Biochemist: The target is a bacterial acyl carrier protein, with this sequence: MNERNNLSNTSNAANDNVVLADLGTMIREVIGEEWAEDVPIEMETSFAKDLELESIEFVALAERLKEKFGKEVDFAGWLGSMELEQILQLRVGQLVEFIVRCNSASPTA

The starting design is a 78-residue minibinder: MDDDDEKERRAREILAELSEYLQEKAEKYLEKNGKDEEKRKKIDMAAKIFSFLFALADDDDDLELAVKLLAKILKMIQ

Backbone model:
């Protein structure tokens, strides 16, 4: 793992784009339809205003997030610590930024 | 077998029953208050986010957060 130090200095914007692409794929899969390709999924995309996921689709998204990122990312703690008004205005970009921070902040040494 | 796993199962079962109760209360509230579109949207989204949080929950601390959110939503629809 000798390459980690040289590559870890790349910008967070590149990491945001990778995570955003992963989340976009998950969201399109839970919506379950090719018509979902017409909905842009970007950092500013609002869960409540732009995506309008149903409860079952949120459950499916949660399962995919846990499968992909596992226990290293405490989604429930993060989401549950927000005020209700913040949750109602939740953006895809906030989830992206949280995941990126968790991946960046996990050194144990 | 671990008692913590059984407690978690029971907590999830209770929360699933409370989720059904929340959906019933929200539906009745929305029928009565369908003219207040802004509040309708907030309650609908809050219930969906409860489902999201409940599905994300892995341990007792997470389930406690789900209970707290459920309580906030129920206060909105009283």

Where do they meet?

Structural biologist: The binder's second and third helices lie against a mostly helical, nonpolar patch that includes the target's F58, A62, L79 and I87, bordered by its charged E54, K66, D74 and E85. All structures and binding effects here are computed predictions, not laboratory measurements.

Biochemist: Could K42R with A46G, both in helix 2, boost binding?

Structural biologist: No, predicted binding stays about level. Arginine keeps lysine's salt bridge to target E85 and its contact with L88, while position 46 only grazes the target either way. Binder K72 picks up target L84, but the starting design remains the baseline.

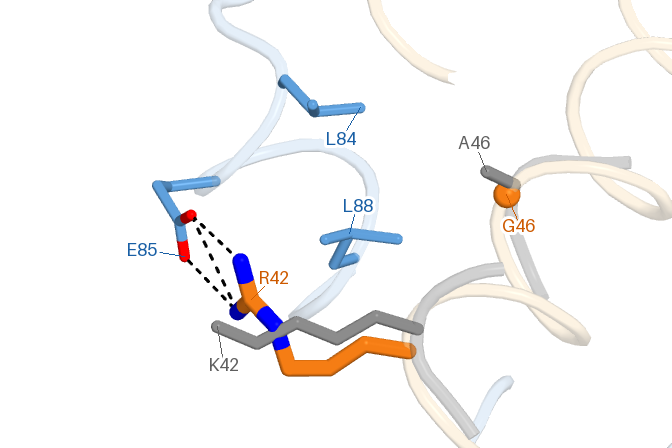
K42R and A46G near target L84, E85 and L88, with old side chains gray, new ones orange and target residues blue. These views use one predicted model apiece and draw its polar contacts as dashes; the description keeps to bonds found in a majority of the models.

Biochemist: Evaluate A55G, D62S and L65Y together.

Structural biologist: Predicted affinity falls sharply, and no reliable complex emerges. In the baseline, binder A55 touches target V59, binder D62 sits near target D74, and binder L65 covers target G77 and G80. Glycine may loosen the helix, or tyrosine may overcrowd that flat surface.

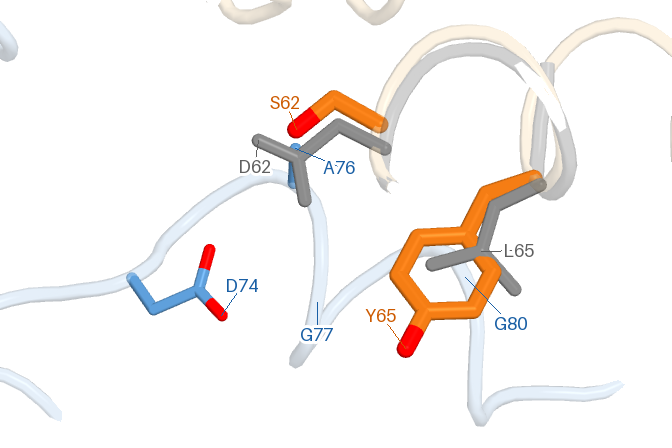
L65Y and D62S beside target D74, A76, G77 and G80.

Biochemist: After K42R, L56Q and K72A, is binding tighter or weaker?

Structural biologist: Much weaker, it seems, with no dependable pose modelled. K42R was tolerated earlier and binder K72 is peripheral, so I suspect L56Q. That leucine nestles among target A62, K66, F75 and A76, where a polar amide would probably fit poorly.

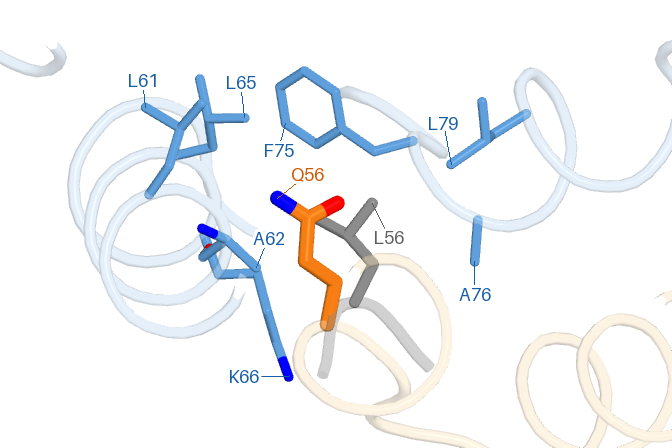
L56Q overlaid on the baseline pose, near target A62, K66, F75 and A76.

Biochemist: Is the I49V, F52W, L53H variant expected to raise or lower affinity?

Structural biologist: To lower it greatly; its placement becomes uncertain. All three binder residues normally contact target L79, and F52 also reaches target F58, L61, A62 and L65. Shrinking one, enlarging another and making the third polar plausibly spoils a close fit.

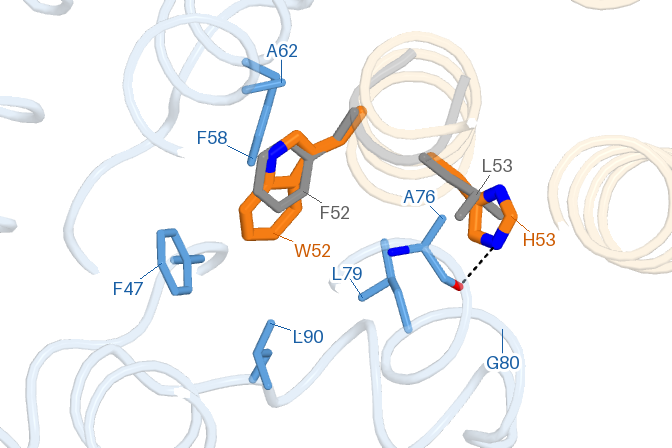
F52W and L53H among target F58, A62, A76, L79 and G80.

Biochemist: Is binding enhanced by F52Y, A55N and L56F?

Structural biologist: No, it is predicted to be greatly diminished, without a trustworthy pose. Tyrosine brings a hydroxyl into the nonpolar pocket that binder F52 fills, while its neighbors at 55 and 56 both grow. Either polarity or crowding could be responsible.

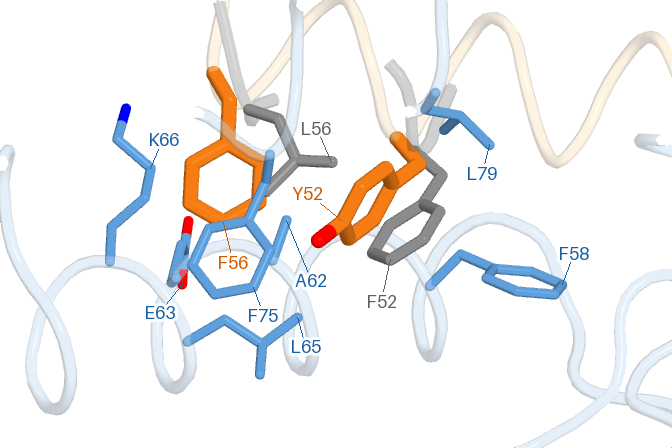
F52Y and L56F overlaid on the baseline pose, near target F58, A62, K66 and F75.

Biochemist: Could I49M in helix 2 and D62H in helix 3 boost binding?

Structural biologist: Yes, they likely do, and this variant becomes the baseline. Binder D62 placed a negative charge beside target D74; histidine hydrogen-bonds to it instead and still touches A76. Methionine keeps target F58 and I87 but gives up L79, and binder K72 gains a salt bridge to target E83. Relieving repulsion is an attractive explanation, though neither edit appears alone.

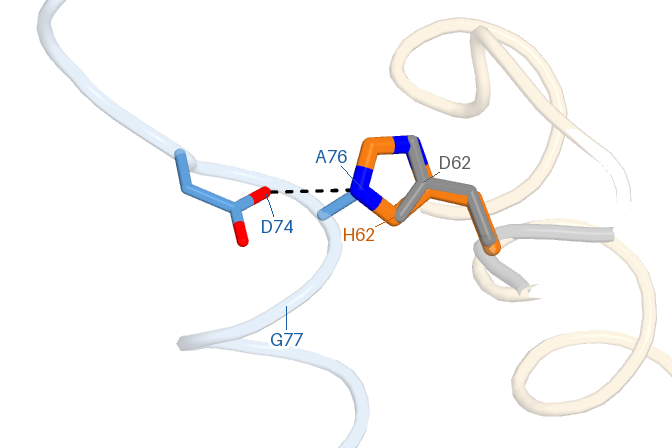
D62H beside target D74, A76 and G77.

Biochemist: What is the effect of M45Q, L65E and M76E?

Structural biologist: Predicted affinity decreases. Binder Q45 keeps target A48 and L88 but loses F47 and F58, and binder E76 settles against target L84. Binder E65 still meets target G80, putting a charge on a surface leucine covered, which may be costly. Neighboring contacts shift too, so the cause stays unresolved.

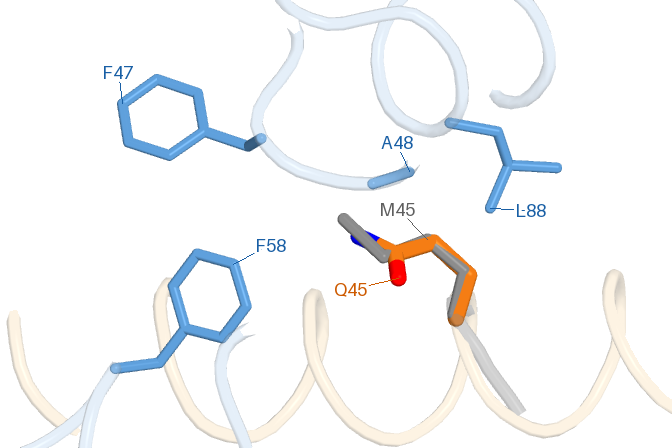
M45Q near target F47, A48, F58 and L88.

Biochemist: With S19G in helix 1 and D61E in helix 3, does it bind more or less tightly?

Structural biologist: Apparently neither; the prediction hardly moves, so the baseline stands. Neither position engages the target steadily, before or after. Binder K72 loses its bridge to target E83, suggesting that this pairing matters little.

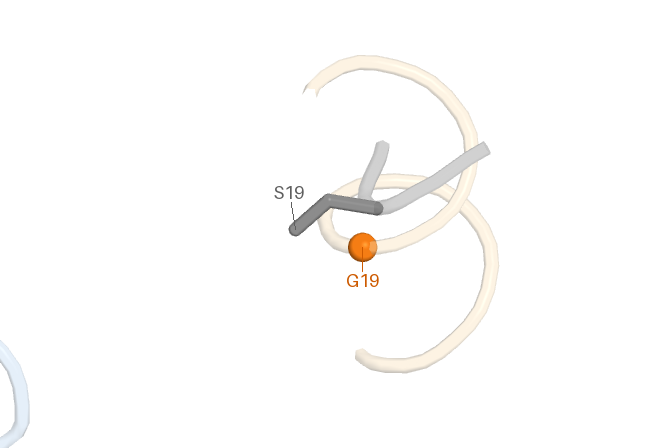
S19G, with no target residue close enough to be drawn.

Biochemist: Should L53F, D58S and L69I be enhancing or reducing?

Structural biologist: They are expected to reduce affinity. Binder F53 retains leucine's contacts with target A76, L79 and G80. Serine at loop position 58 drops the salt bridge to target K66, and binder I69 trades target I87 for G80. Those losses may contribute, despite small gains elsewhere, but so may the rigid ring at 53.

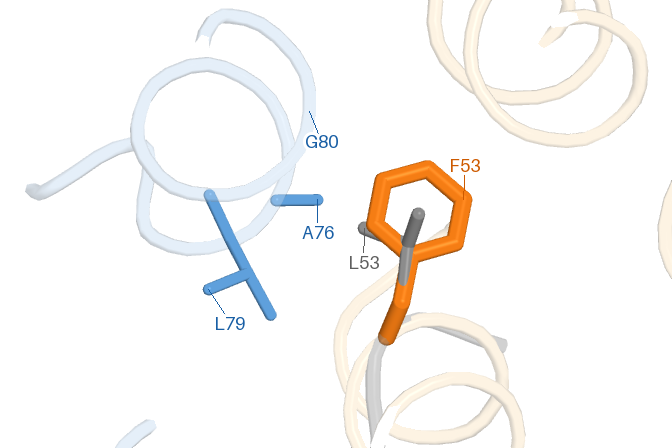
L53F against target A76, L79 and G80.

Biochemist: Does the L53F, A55G, L56D variant enhance binding?

Structural biologist: No, predicted binding is far weaker, and the binder finds no convincing position. L53F still allowed a defined complex in the previous variant, which points toward the other edits. Aspartate would bury a charge where binder L56 meets target A62 and F75, and glycine may weaken the helix end.

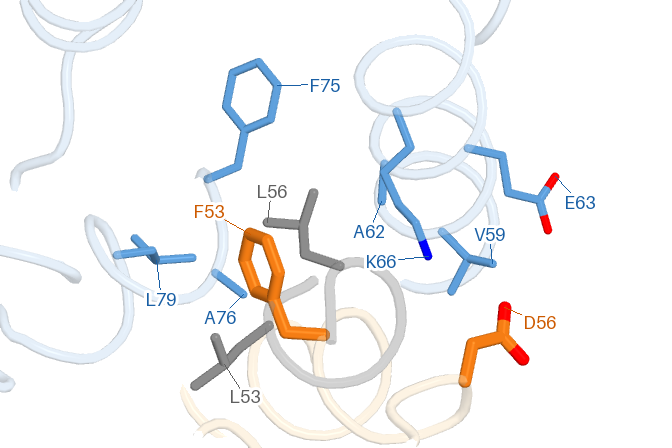
L53F and L56D overlaid on the baseline pose, near target A62, K66, F75 and L79.

Biochemist: Could F52E with A57G strengthen the interaction?

Structural biologist: No, it likely weakens it severely, leaving the pose unresolved. Binder A57, in the loop, only brushes the target. F52E is the likelier cause, since it replaces a ring enclosed by nonpolar side chains with a carboxylate that is costly to strip of water.

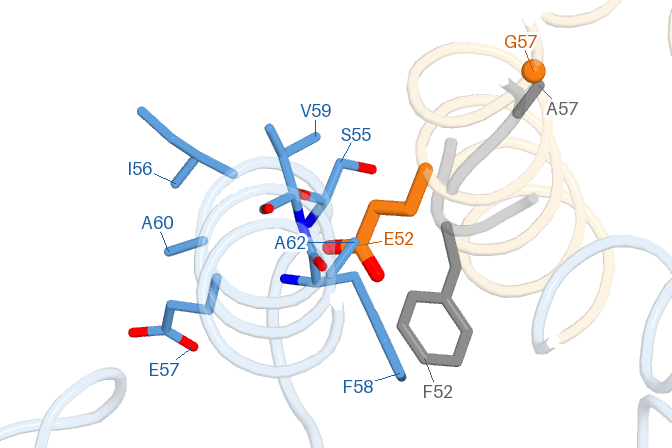
F52E and A57G overlaid on the baseline pose, near target S55, F58, V59 and A62.

Biochemist: Evaluate K48F, S51T and A55F, all in helix 2.

Structural biologist: Computed affinity drops steeply, with no credible pose. Binder K48 lies along target E54, S55 and F58 and hydrogen-bonds to the backbone of target L53, a bond phenylalanine's ring cannot make. Binder S51 is marginal, but a ring at 55 may also crowd target V59.

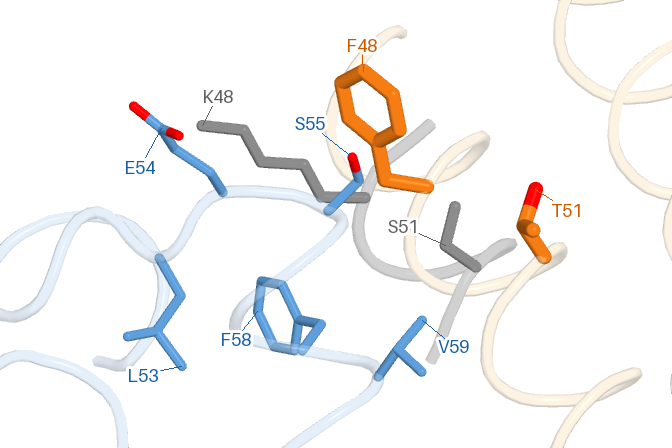
K48F and S51T beside target L53, E54, S55, F58 and V59.

Biochemist: After F52Y, L56I and L69V, is the grip stronger or weaker?

Structural biologist: Far weaker, by prediction, and the docking is uncertain. The edits look conservative, but the hydroxyl returns to the nonpolar pocket. Isoleucine and valine also branch close to the backbone, suiting helices less well and perhaps changing the fit against target F75 and I87, respectively.

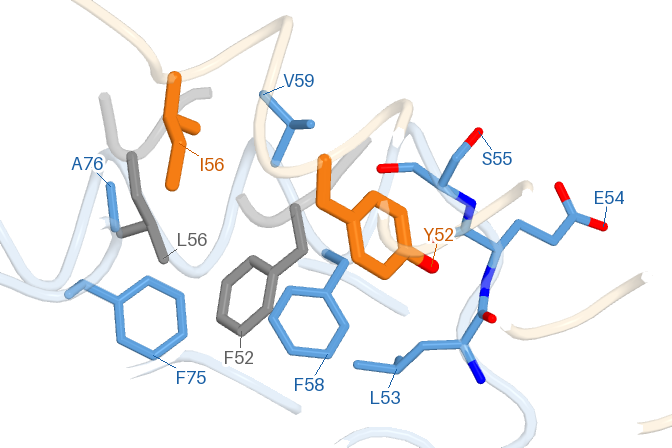
F52Y and L56I with target S55, F58, V59, F75 and A76.

Biochemist: What do you expect from K48A, S51D and F52Y?

Structural biologist: A large predicted reduction, again without a settled pose. Alanine cannot supply binder K48's hydrogen bond, and binder D51 adds negative charge near an acidic stretch of the target. F52Y has now accompanied a large drop with different partners, which implicates it without isolating it.

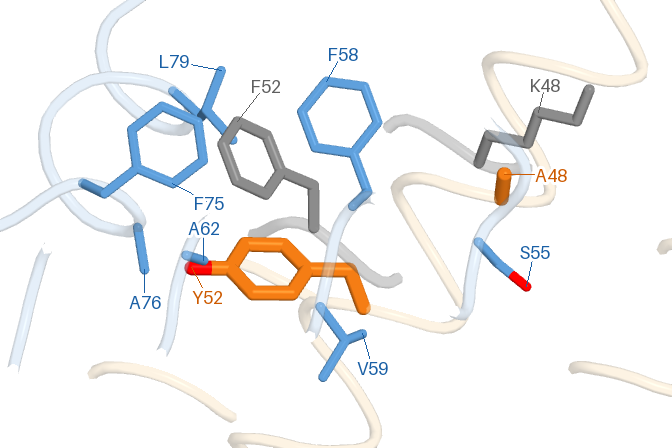
F52Y and K48A near target S55, F58, A62 and L79.

Biochemist: Is binding enhanced by A11L, S51Y and H62T?

Structural biologist: No, it is essentially unaltered in the prediction, and the baseline stays. Binder position 11 is away from the interface, and binder Y51 gains contact with target S55. Binder T62 keeps target A76 but loses the hydrogen bond to D74, and the salt bridges from binder D58 and K72 disappear. Perhaps avoiding an acid at 62 matters more than that bond, though tyrosine could be compensating.

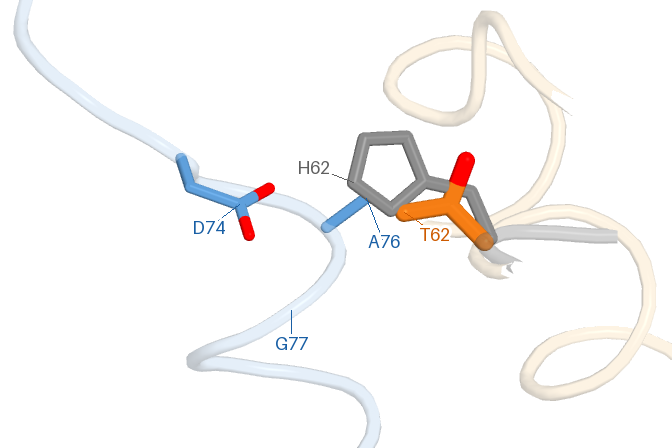
H62T beside target D74, A76 and G77.

Biochemist: Could A46W, L53W and A57V boost affinity?

Structural biologist: No, they likely reduce it greatly. Binder W46 rests on target L88, V57 only skims the target, and W53 keeps leucine's contacts while hydrogen-bonding to the backbone of target A76. However, binder L65 and L69 lose target G80 and I87, so the added bulk may be pushing helix 3 away.

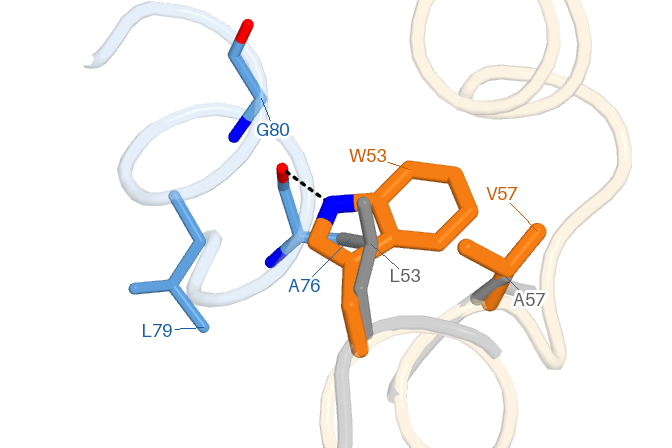
L53W and A57V near target A76, L79 and G80.

Biochemist: And the effect of M45E, L53M and L69F?

Structural biologist: Predicted affinity increases, and these edits are carried forward. Binder F69 spans target L84 and I87, where leucine reached only I87. Binder M53 holds target L79 but releases A76 and G80. Binder E45 keeps target A48 and L88 and loses F47 and F58, as glutamine did, so that loss need not be decisive. Broader packing by the ring is a plausible source of the gain, but no edit can be credited alone.

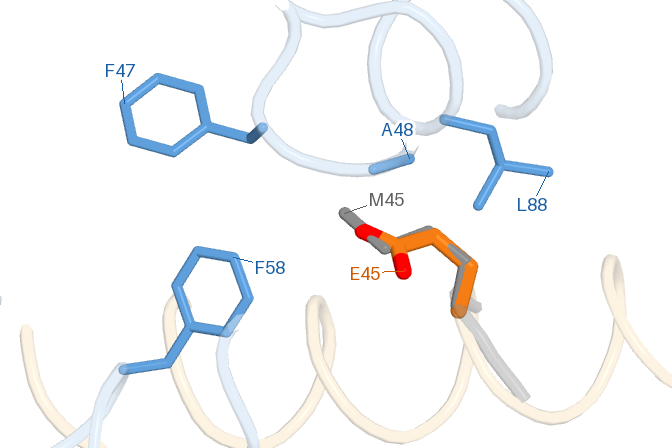
M45E near target F47, A48, F58 and L88.

Biochemist: Which design comes out best overall?

Structural biologist: That last variant, which adds M45E, I49M, L53M, D62H and L69F to the start. It has a confidently modelled interface and is predicted to bind far better than the starting design. Its sequence is: MDDDDEKERRAREILAELSEYLQEKAEKYLEKNGKDEEKRKKIDEAAKMFSFMFALADDDDHLELAVKFLAKILKMIQ

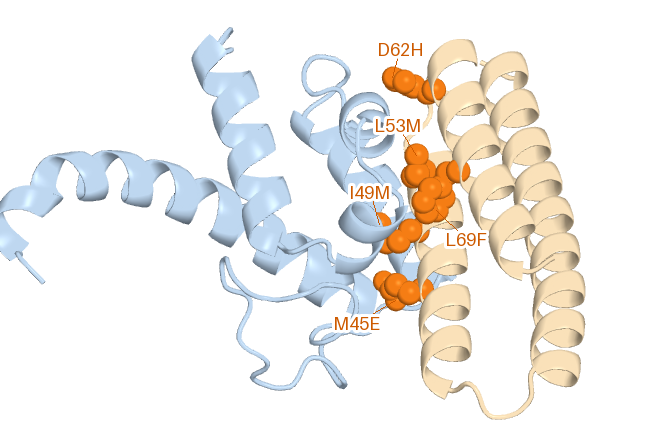
The final complex, with the target pale blue, the binder pale orange and side chains that differ from the start as orange spheres.

Biochemist: So what does this target want from a binder?

Structural biologist: The predictions favor a closely fitted nonpolar center: binder F52 in the pocket around target F58, A62 and L79, binder L56 against target F75, and a small alanine at 55. Every variant altering those positions fares far worse, although always with other edits present. Around them, the favored design has flexible methionines at 49 and 53, leucine at 65 over target G80, and phenylalanine at 69 across target L84 and I87.

At the rim, the predictions favor lysine or arginine at binder 42 for target E85, lysine at 48 for the backbone of target L53, and histidine or threonine at 62 beside target D74. Binder D58 pairs with target K66, though that bridge seems dispensable, and position 45 can accept a charge. They argue against polar groups in the central pocket, bulky rings at 53 or 55, and an acid facing target D74.